A minibinder against very short patch repair endonuclease

A tryptophan, set directly beside a phenylalanine, marked the site addressed here on very short patch repair endonuclease, a bacterial DNA repair enzyme. The binder was a 72-residue miniprotein. Every complex described below was modelled, and every outcome was a prediction from those models rather than a measurement.

The target sequence was: MDSLSPEHRSWNMSRIRGGDTKPELRLRSLLHRAGYRFRLHAKDLPGKPDIVLPRFRTAIFVNGCFWHRHPGCRFATTPSTRPEFWQTKFNGNVERDARNQATLEAAGWQVMVVWECELKSGPEAVLERVRSALREVA

The starting binder was: DEGLRKLARKIQEFIDKAGLVGFSFDMDMLPDKEEVKEFLDFVEEMAKKAGILSPSEIARYKKEILELLAQQ

Folding the sequences together gives this model.
């Protein structure tokens, strides 16, 4: 007897992170207070975007800088040990991200990537960047 | 499932207490025990360099995380 729904299993997977991603929660709060309606963790879209605004056909990924290899970012460090293991993992992530974004764009979605470091250092600037992008497609 | 959540929370606690700002643990990126061990070694290395936790505190976190991992 399986008491978990598909939505519950996907929620549990999101909850297996080491804690709430405070930057993602902050972006959600900013968007909510700015009056936007959005859906979270869209499982039927490539890459399962963290935030989806269907009215604007916009998908937002909130990416951890280490895992998704934010270019030029001090948090996108490279472990000094086991370089082949880490290189393979990072290359796979970058390739998967690129493939998911391309698939979404081909399906008519605007795709935005918001890095966790950007939300930590300048959340209001991130909100304005998102609002500007939403105005362009409205 | 409860065991995986405890493991993930303890790893993030270690990261946070070590002062590793901007670093979030994500179990989806590390699907097996050996990969978690590789990540833990990296976190330990960074924690030692940051110098916020003492060597004994780092060893305690590593031991606790390895014990939780062994239960999975």
């Amino acid at each position: 007897m399986d008491s978990l729904s598909p939505e519950h299993r996907s929620w549990n997977m999101s909850r297996i992170r080491g804690g709430d991603t405070k930057p993602e929660l902050r972006l959600r709060s900013l968007l909510h207070r700015a009056g936007y309606r959005f859906r979270l963790h869209a499982k039927d879209l490539p890459g399962k975007p963290d935030i989806v605004l269907p009215r604007f056909r916009t998908a937002i990924f909130v990416n951890g800088c280490f895992w998704h290899r934010h270019p030029g970012c001090r948090f996108a460090t490279t472990p000094s040990t086991r370089p082949e293991f880490w290189q393979t993992k990072f290359n796979g992530n970058v390739e998967r991200d690129a493939r998911n974004q391309a698939t979404l764009e081909a399906a008519g979605w605007q795709v935005m990537v918001v890095w966790e470091c950007e939300l930590k250092s300048g959340p209001e600037a991130v909100l304005e960047r998102v609002r500007s992008a939403l105005r362009e497609v409205a | 499932d409860e065991g995986l959540r405890k493991l993930a929370r303890k790893i993030q606690e270690f990261i946070d207490k070590a002062g590793l700002v901007g670093f979030s643990f994500d179990m989806d990126m590390l699907p097996d025990k050996e990969e978690v061990k590789e990540f833990l070694d990296f976190v330990e290395e960074m924690a030692k360099k940051a110098g916020i936790l003492s060597p004994s505190e780092i060893a305690r976190y590593k031991k606790e995380i390895l014990e939780l991992l062994a239960q999975q």

That tryptophan was the target's Trp67. In the starting model, the loop between the binder's first and second helices ran across it, bringing Ser24, Met29 and Leu30 into contact. The second helix added Phe39 and reached toward target residues Phe66, Pro79, Arg82, Phe85 and Trp86, while the first helix touched target Ile16. Each trial made one substitution in the running best, initially the starting binder.

Trial 1, V21Y, was predicted to be a neutral change. The binder's loop residue Val21 rested against target Phe75, and tyrosine kept that contact while reaching target Lys120. Binder Phe23 also came to touch Phe75. The added contacts brought no clear predicted benefit, so valine stayed.

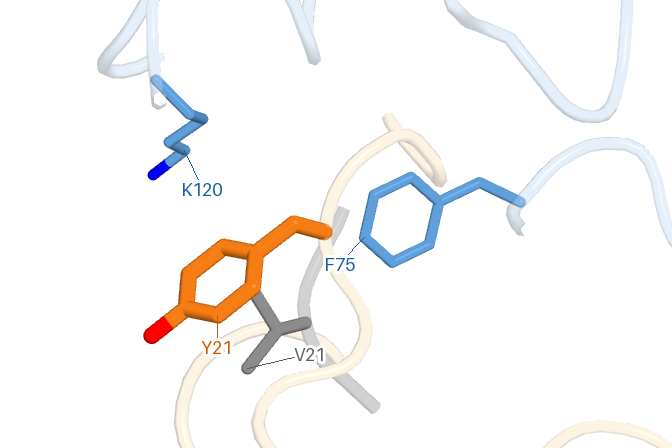
V21Y with target Phe75 and Lys120, showing the old side chain in gray, the new one in orange and target residues in blue. Each close-up shows one of several predicted models, with close polar atoms joined by dashes; only those that persist from model to model count as bonds in the text.

After V21E in trial 2, the binder was expected to bind as before. Glutamate only grazed target Phe75 and Lys120, while binder Asp26 gained a contact with target Trp67. Since branched, aromatic and acidic side chains fared alike, position 21 appeared tolerant. The substitution was not kept.

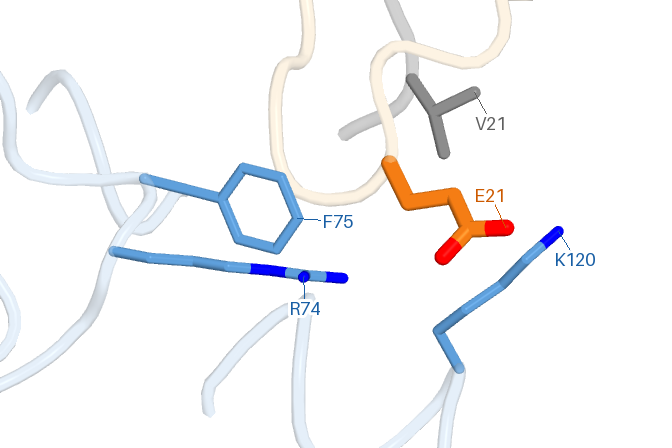
V21E with target Arg74, Phe75 and Lys120.

Trial 3 brought F23I, which helped predicted binding. Phe23 in the binder's loop had leaned on target Phe66, whereas isoleucine had no steady target partner in this model. Binder Ser24 also lost its hydrogen bond to target Glu116, and binder Phe39 lost touch with Phe66. These losses did not explain the gain, but F23I was carried forward.

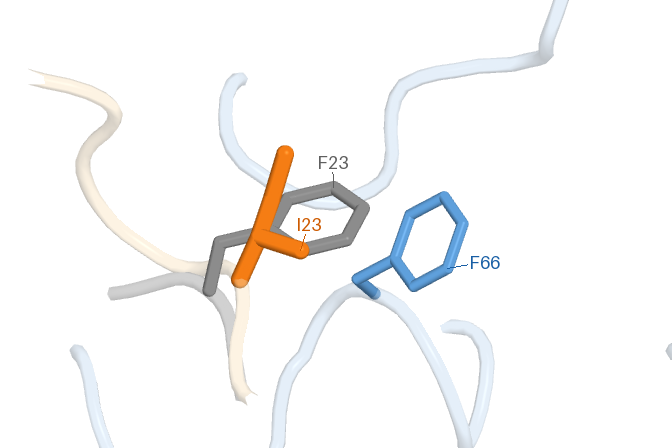
F23I with target Phe66.

In trial 4, the binder bearing L7F was predicted to perform like the running best. Leu7, on the binder's first helix, had no consistent target contact, and phenylalanine reached target Trp11. Aromatic rings often pair well, but this pairing offered no evident advantage, and leucine remained.

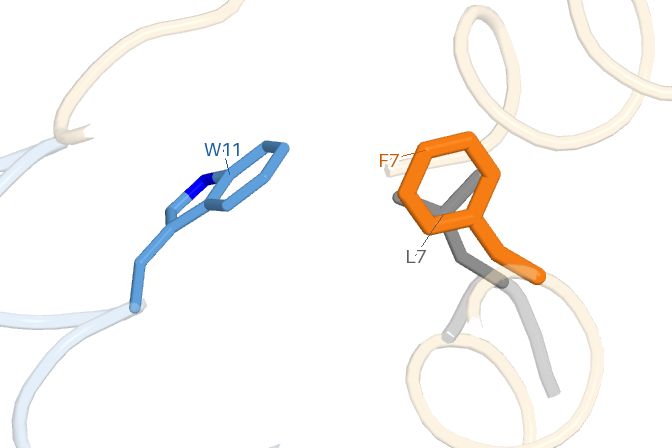
L7F with target Trp11.

Trial 5, M29A, was predicted to make a far worse binder. The loop's Met29 had lain against target Trp67 and His68. Alanine kept the Trp67 contact and the backbone hydrogen bond to target Lys89, but no longer reached His68. The binder shifted, picking up contacts elsewhere while losing the salt bridge from its Asp26 to target Arg17 and the backbone hydrogen bond from its Met27 to target Ile16. Methionine's long, flexible side chain may have held the loop in place, and it was retained.

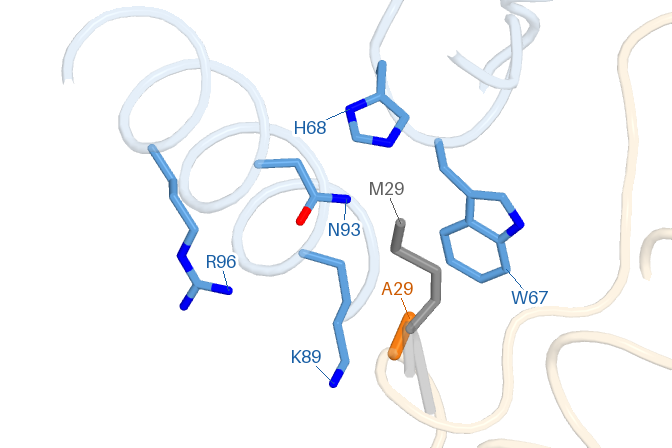
M29A with target Trp67, His68, Lys89, Asn93 and Arg96.

After E38L in trial 6, the binder was predicted to bind tighter. Glu38, on its second helix, had touched target Arg82 and Phe85 and formed a salt bridge with the arginine. Leucine kept both neighbours without the bridge. A plausible reading was that a nonpolar side chain better suited the phenyl ring and the arginine's hydrocarbon stem, since removing water from a charged group can cost more than a salt bridge repays. E38L joined F23I in the running best.

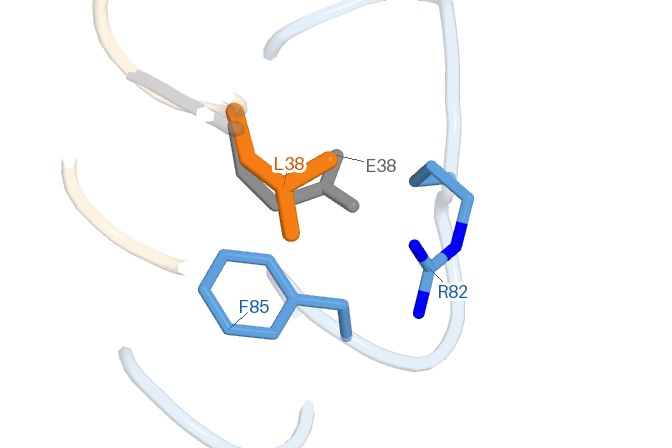
E38L with target Arg82 and Phe85.

Trial 7 turned to D26W, which hurt predicted binding. The binder's loop traded the salt bridge between Asp26 and target Arg17 for tryptophan contacts with target Met13 and Trp67. The binder moved, its Gly22 gaining hydrogen bonds to target Cys65 and Glu116 as its Met27 and Leu30 let go of target Trp11. The lost charge or the added bulk could have been responsible, and aspartate stayed.

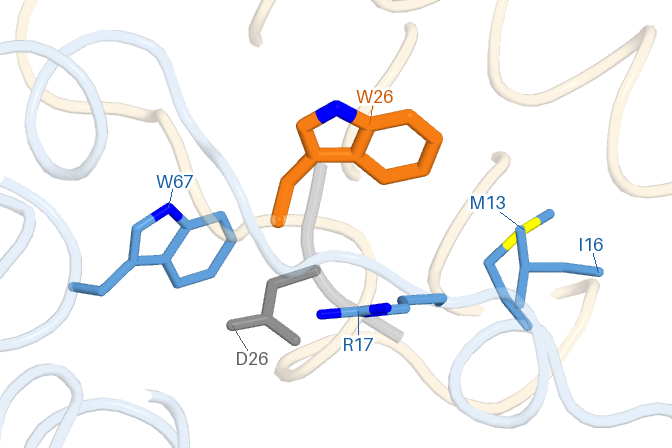
D26W with target Met13, Ile16, Arg17 and Trp67.

The binder bearing D1Y, in trial 8, underperformed the running best in the predictions. Neither aspartate nor tyrosine at the binder's amino terminus held a steady contact with the target, so the interface offered no explanation. The substitution was dropped.

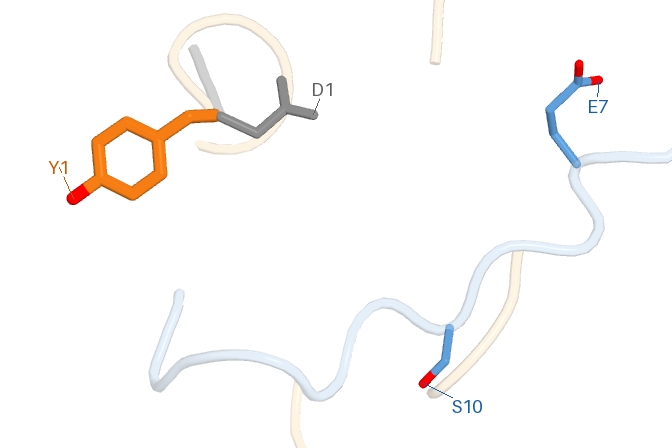
D1Y with target Glu7 and Ser10.

Trial 9, P31D, was computed to be roughly neutral. The backbone of binder Pro31 had formed a hydrogen bond with target Trp11, whereas aspartate made a salt bridge with target Lys89. Binder Leu30 also lost its backbone bond to Trp11, and binder Phe39 regained target Phe66. Gains and losses may have cancelled, and proline was kept.

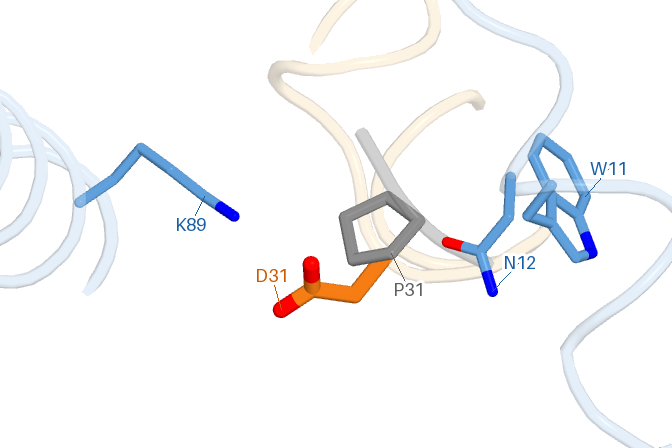
P31D with target Trp11, Asn12 and Lys89.

After D28W in trial 10, the binder was predicted to bind more loosely. Its loop residue Asp28 had sat against target Arg15, while tryptophan merely brushed target Asn12 and Lys48. A small acidic side chain plausibly suited these basic surroundings better than a large ring with little to rest on. The running best was unchanged.

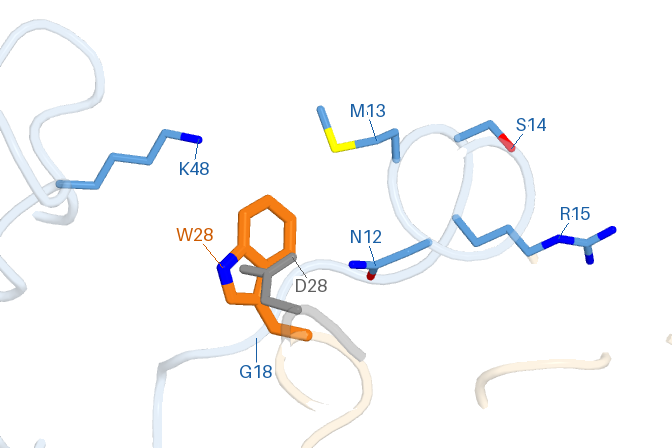
D28W with target residues including Asn12, Arg15 and Lys48.

Trial 11 concerned L30I, which greatly hurt predicted binding. Both side chains touched target Trp67 from the binder's loop, but the backbone hydrogen bond to target Trp11 disappeared, while binder Phe39 gained target Phe66. That bond had also vanished with P31D at no clear cost, so shape seemed the likelier cause. Isoleucine branches closer to the backbone than leucine, which may have strained the loop or spoiled its fit against Trp67. Leucine stayed.

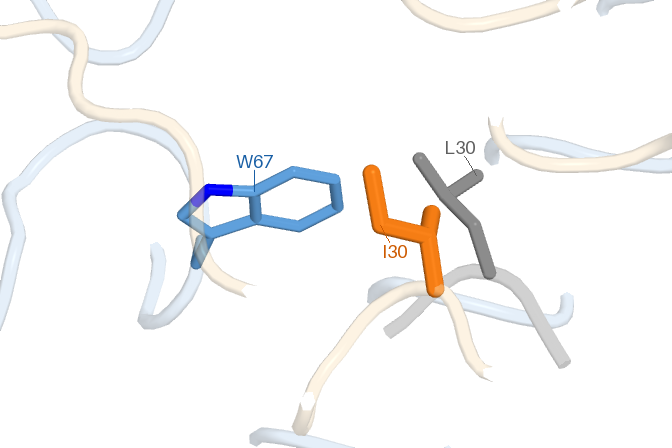
L30I with target Trp67.

In trial 12, the binder bearing D1A was computed to match the running best and was not adopted. Alanine made only glancing contact with target Ile16, and binder Leu30 again lost its bond to target Trp11. Because removing the charge was tolerated here, the D1Y result probably reflected something about tyrosine rather than a need for aspartate.

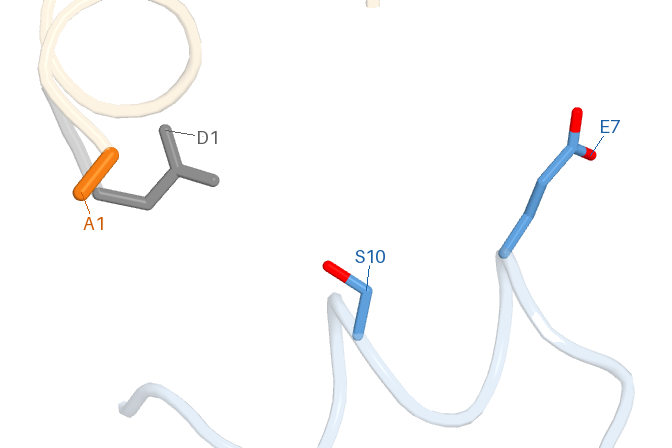
D1A with target Glu7 and Ser10.

Trial 13, F39L, was predicted to give a worse binder. On the second helix, leucine touched target Trp67 and Trp86 just as Phe39 had. Binder Gly22 and Ser24 even gained hydrogen bonds to target Cys65 and Glu116, respectively, although binder Leu30 lost its bond to target Trp11. The broad phenyl ring presumably filled the space beside the tryptophans more fully, and it was retained.

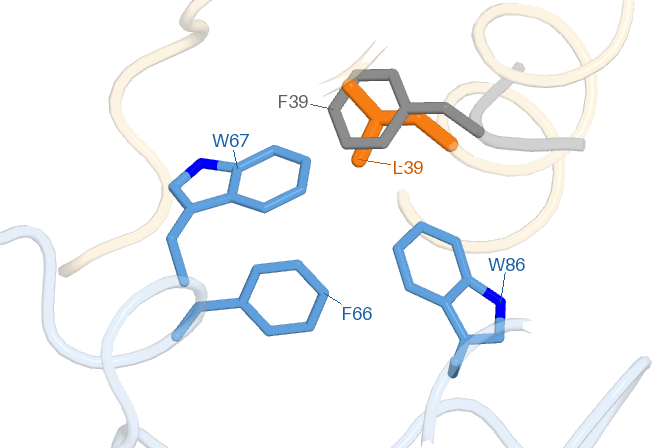
F39L with target Phe66, Trp67 and Trp86.

After D32E in trial 14, the binder was expected to bind much as before. Its loop residue Asp32 had skimmed target Trp11, and glutamate found no steady partner. The binder shifted, and its Leu30, Lys33 and Val36 all lost contact with Trp11, suggesting that these particular contacts contributed little. The substitution was set aside.

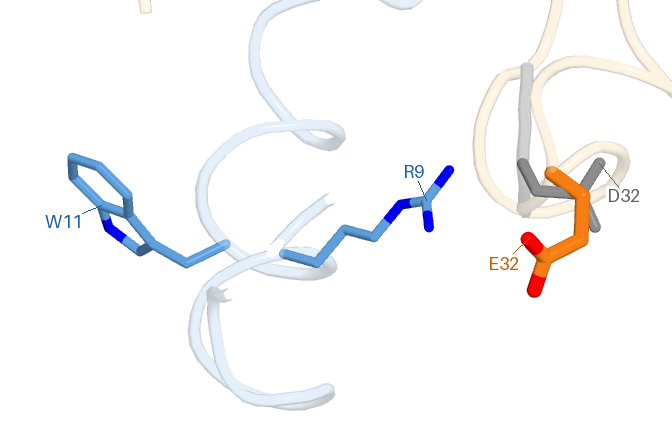
D32E with target Arg9 and Trp11.

Trial 15 brought R9V, which left predicted binding about the same. The binder's Arg9, on the first helix, had scarcely reached target Gly18, and valine made no lasting contact. The bond from binder Leu30 to target Trp11 disappeared here too. Position 9 seemed peripheral, and arginine stayed.

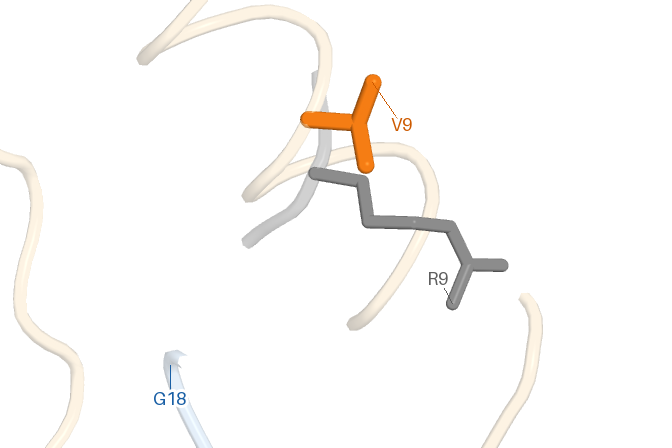
R9V with target Gly18.

The binder bearing F42H, in trial 16, was predicted to outperform the running best. On the second helix, histidine preserved the contacts of Phe42 with target Phe66 and Pro79 and added a hydrogen bond to target Thr77. Elsewhere, binder Asp16 formed a salt bridge with target Lys22, and binder Val21 reached target Cys117. A ring with polar nitrogens seemed to suit this partly polar patch, though the distant gains may also have contributed. F42H was carried forward.

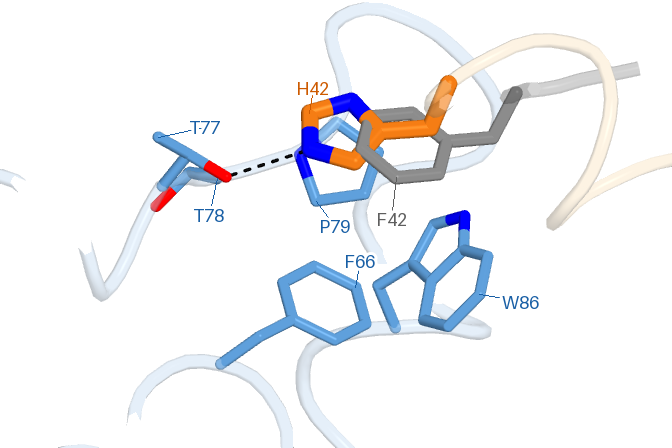
F42H with target Phe66, Thr77, Thr78, Pro79 and Trp86.

Trial 17, I23N, was predicted to produce a far worse binder. In the running best, the loop's Ile23 now touched target Phe66. Asparagine did too, although binder Asp16 no longer nestled against target Lys22. A polar amide may have been costly to shelter beside the aromatic ring. Taken with F23I, this suggested that position 23 favored a nonpolar side chain, with compact isoleucine fitting better than phenylalanine. Isoleucine remained.

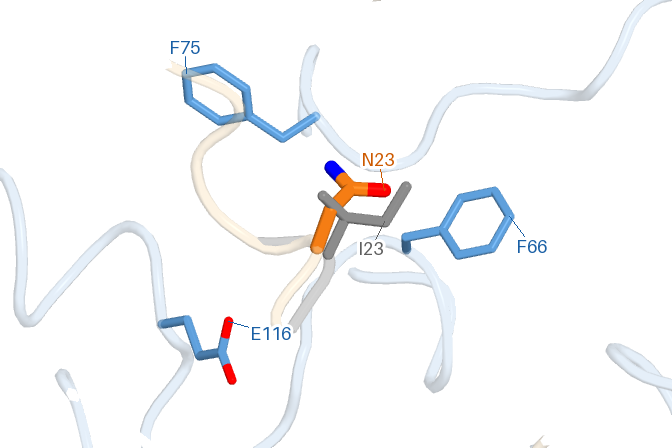
I23N with target Phe66, Phe75 and Glu116.

After L7I in trial 18, the binder was expected to bind as before. Its Leu7 by now touched target Trp11, and isoleucine gave up that contact. Neither gaining it with L7F nor losing it here mattered much to the predictions, and leucine was kept.

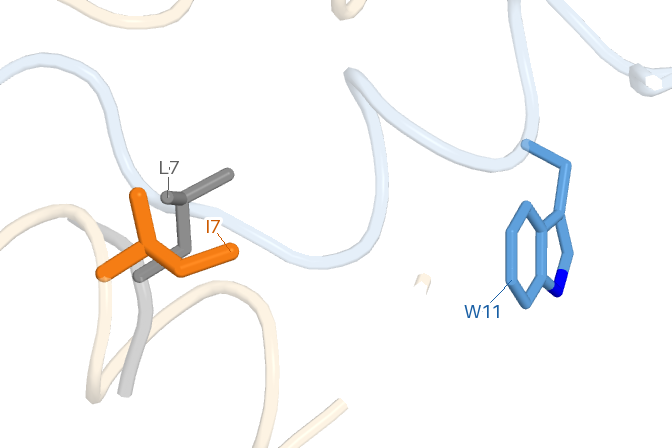
L7I with target Trp11.

The overall best design carried F23I, E38L and F42H, and was predicted to be a far better binder than the start. Its sequence was: DEGLRKLARKIQEFIDKAGLVGISFDMDMLPDKEEVKLFLDHVEEMAKKAGILSPSEIARYKKEILELLAQQ

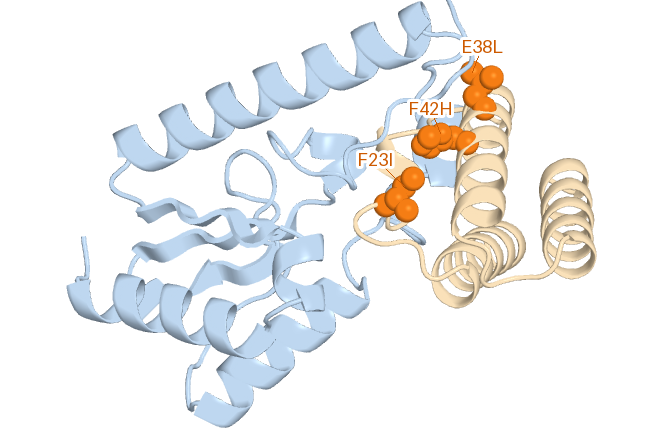
The whole final complex, with the target pale blue, the binder pale orange and the side chains that differ from the start as orange spheres.

The final interface was modelled with confidence, and the predictions favored a binder that fitted its loop and second helix closely around target Phe66 and Trp67. In the binder's loop, that meant a compact nonpolar isoleucine at 23, a long methionine at 29 and leucine at 30. On its second helix, it meant leucine at 38 against target Arg82 and Phe85, an aromatic ring at 39 against target Trp67 and Trp86, and a ring at 42 able to hydrogen bond with target Thr77.

The predictions most strongly disfavored polar asparagine at binder position 23, shortening to alanine at 29 and branching near the backbone at 30. They also went against losing the ring at 39, replacing the aspartates at 26 or 28 with tryptophan, and placing tyrosine at 1. Binder positions 7, 9, 21, 31 and 32 tolerated the substitutions tried. Side-chain shape and polarity around the target's aromatic cluster appeared to be a better guide than simply adding contacts.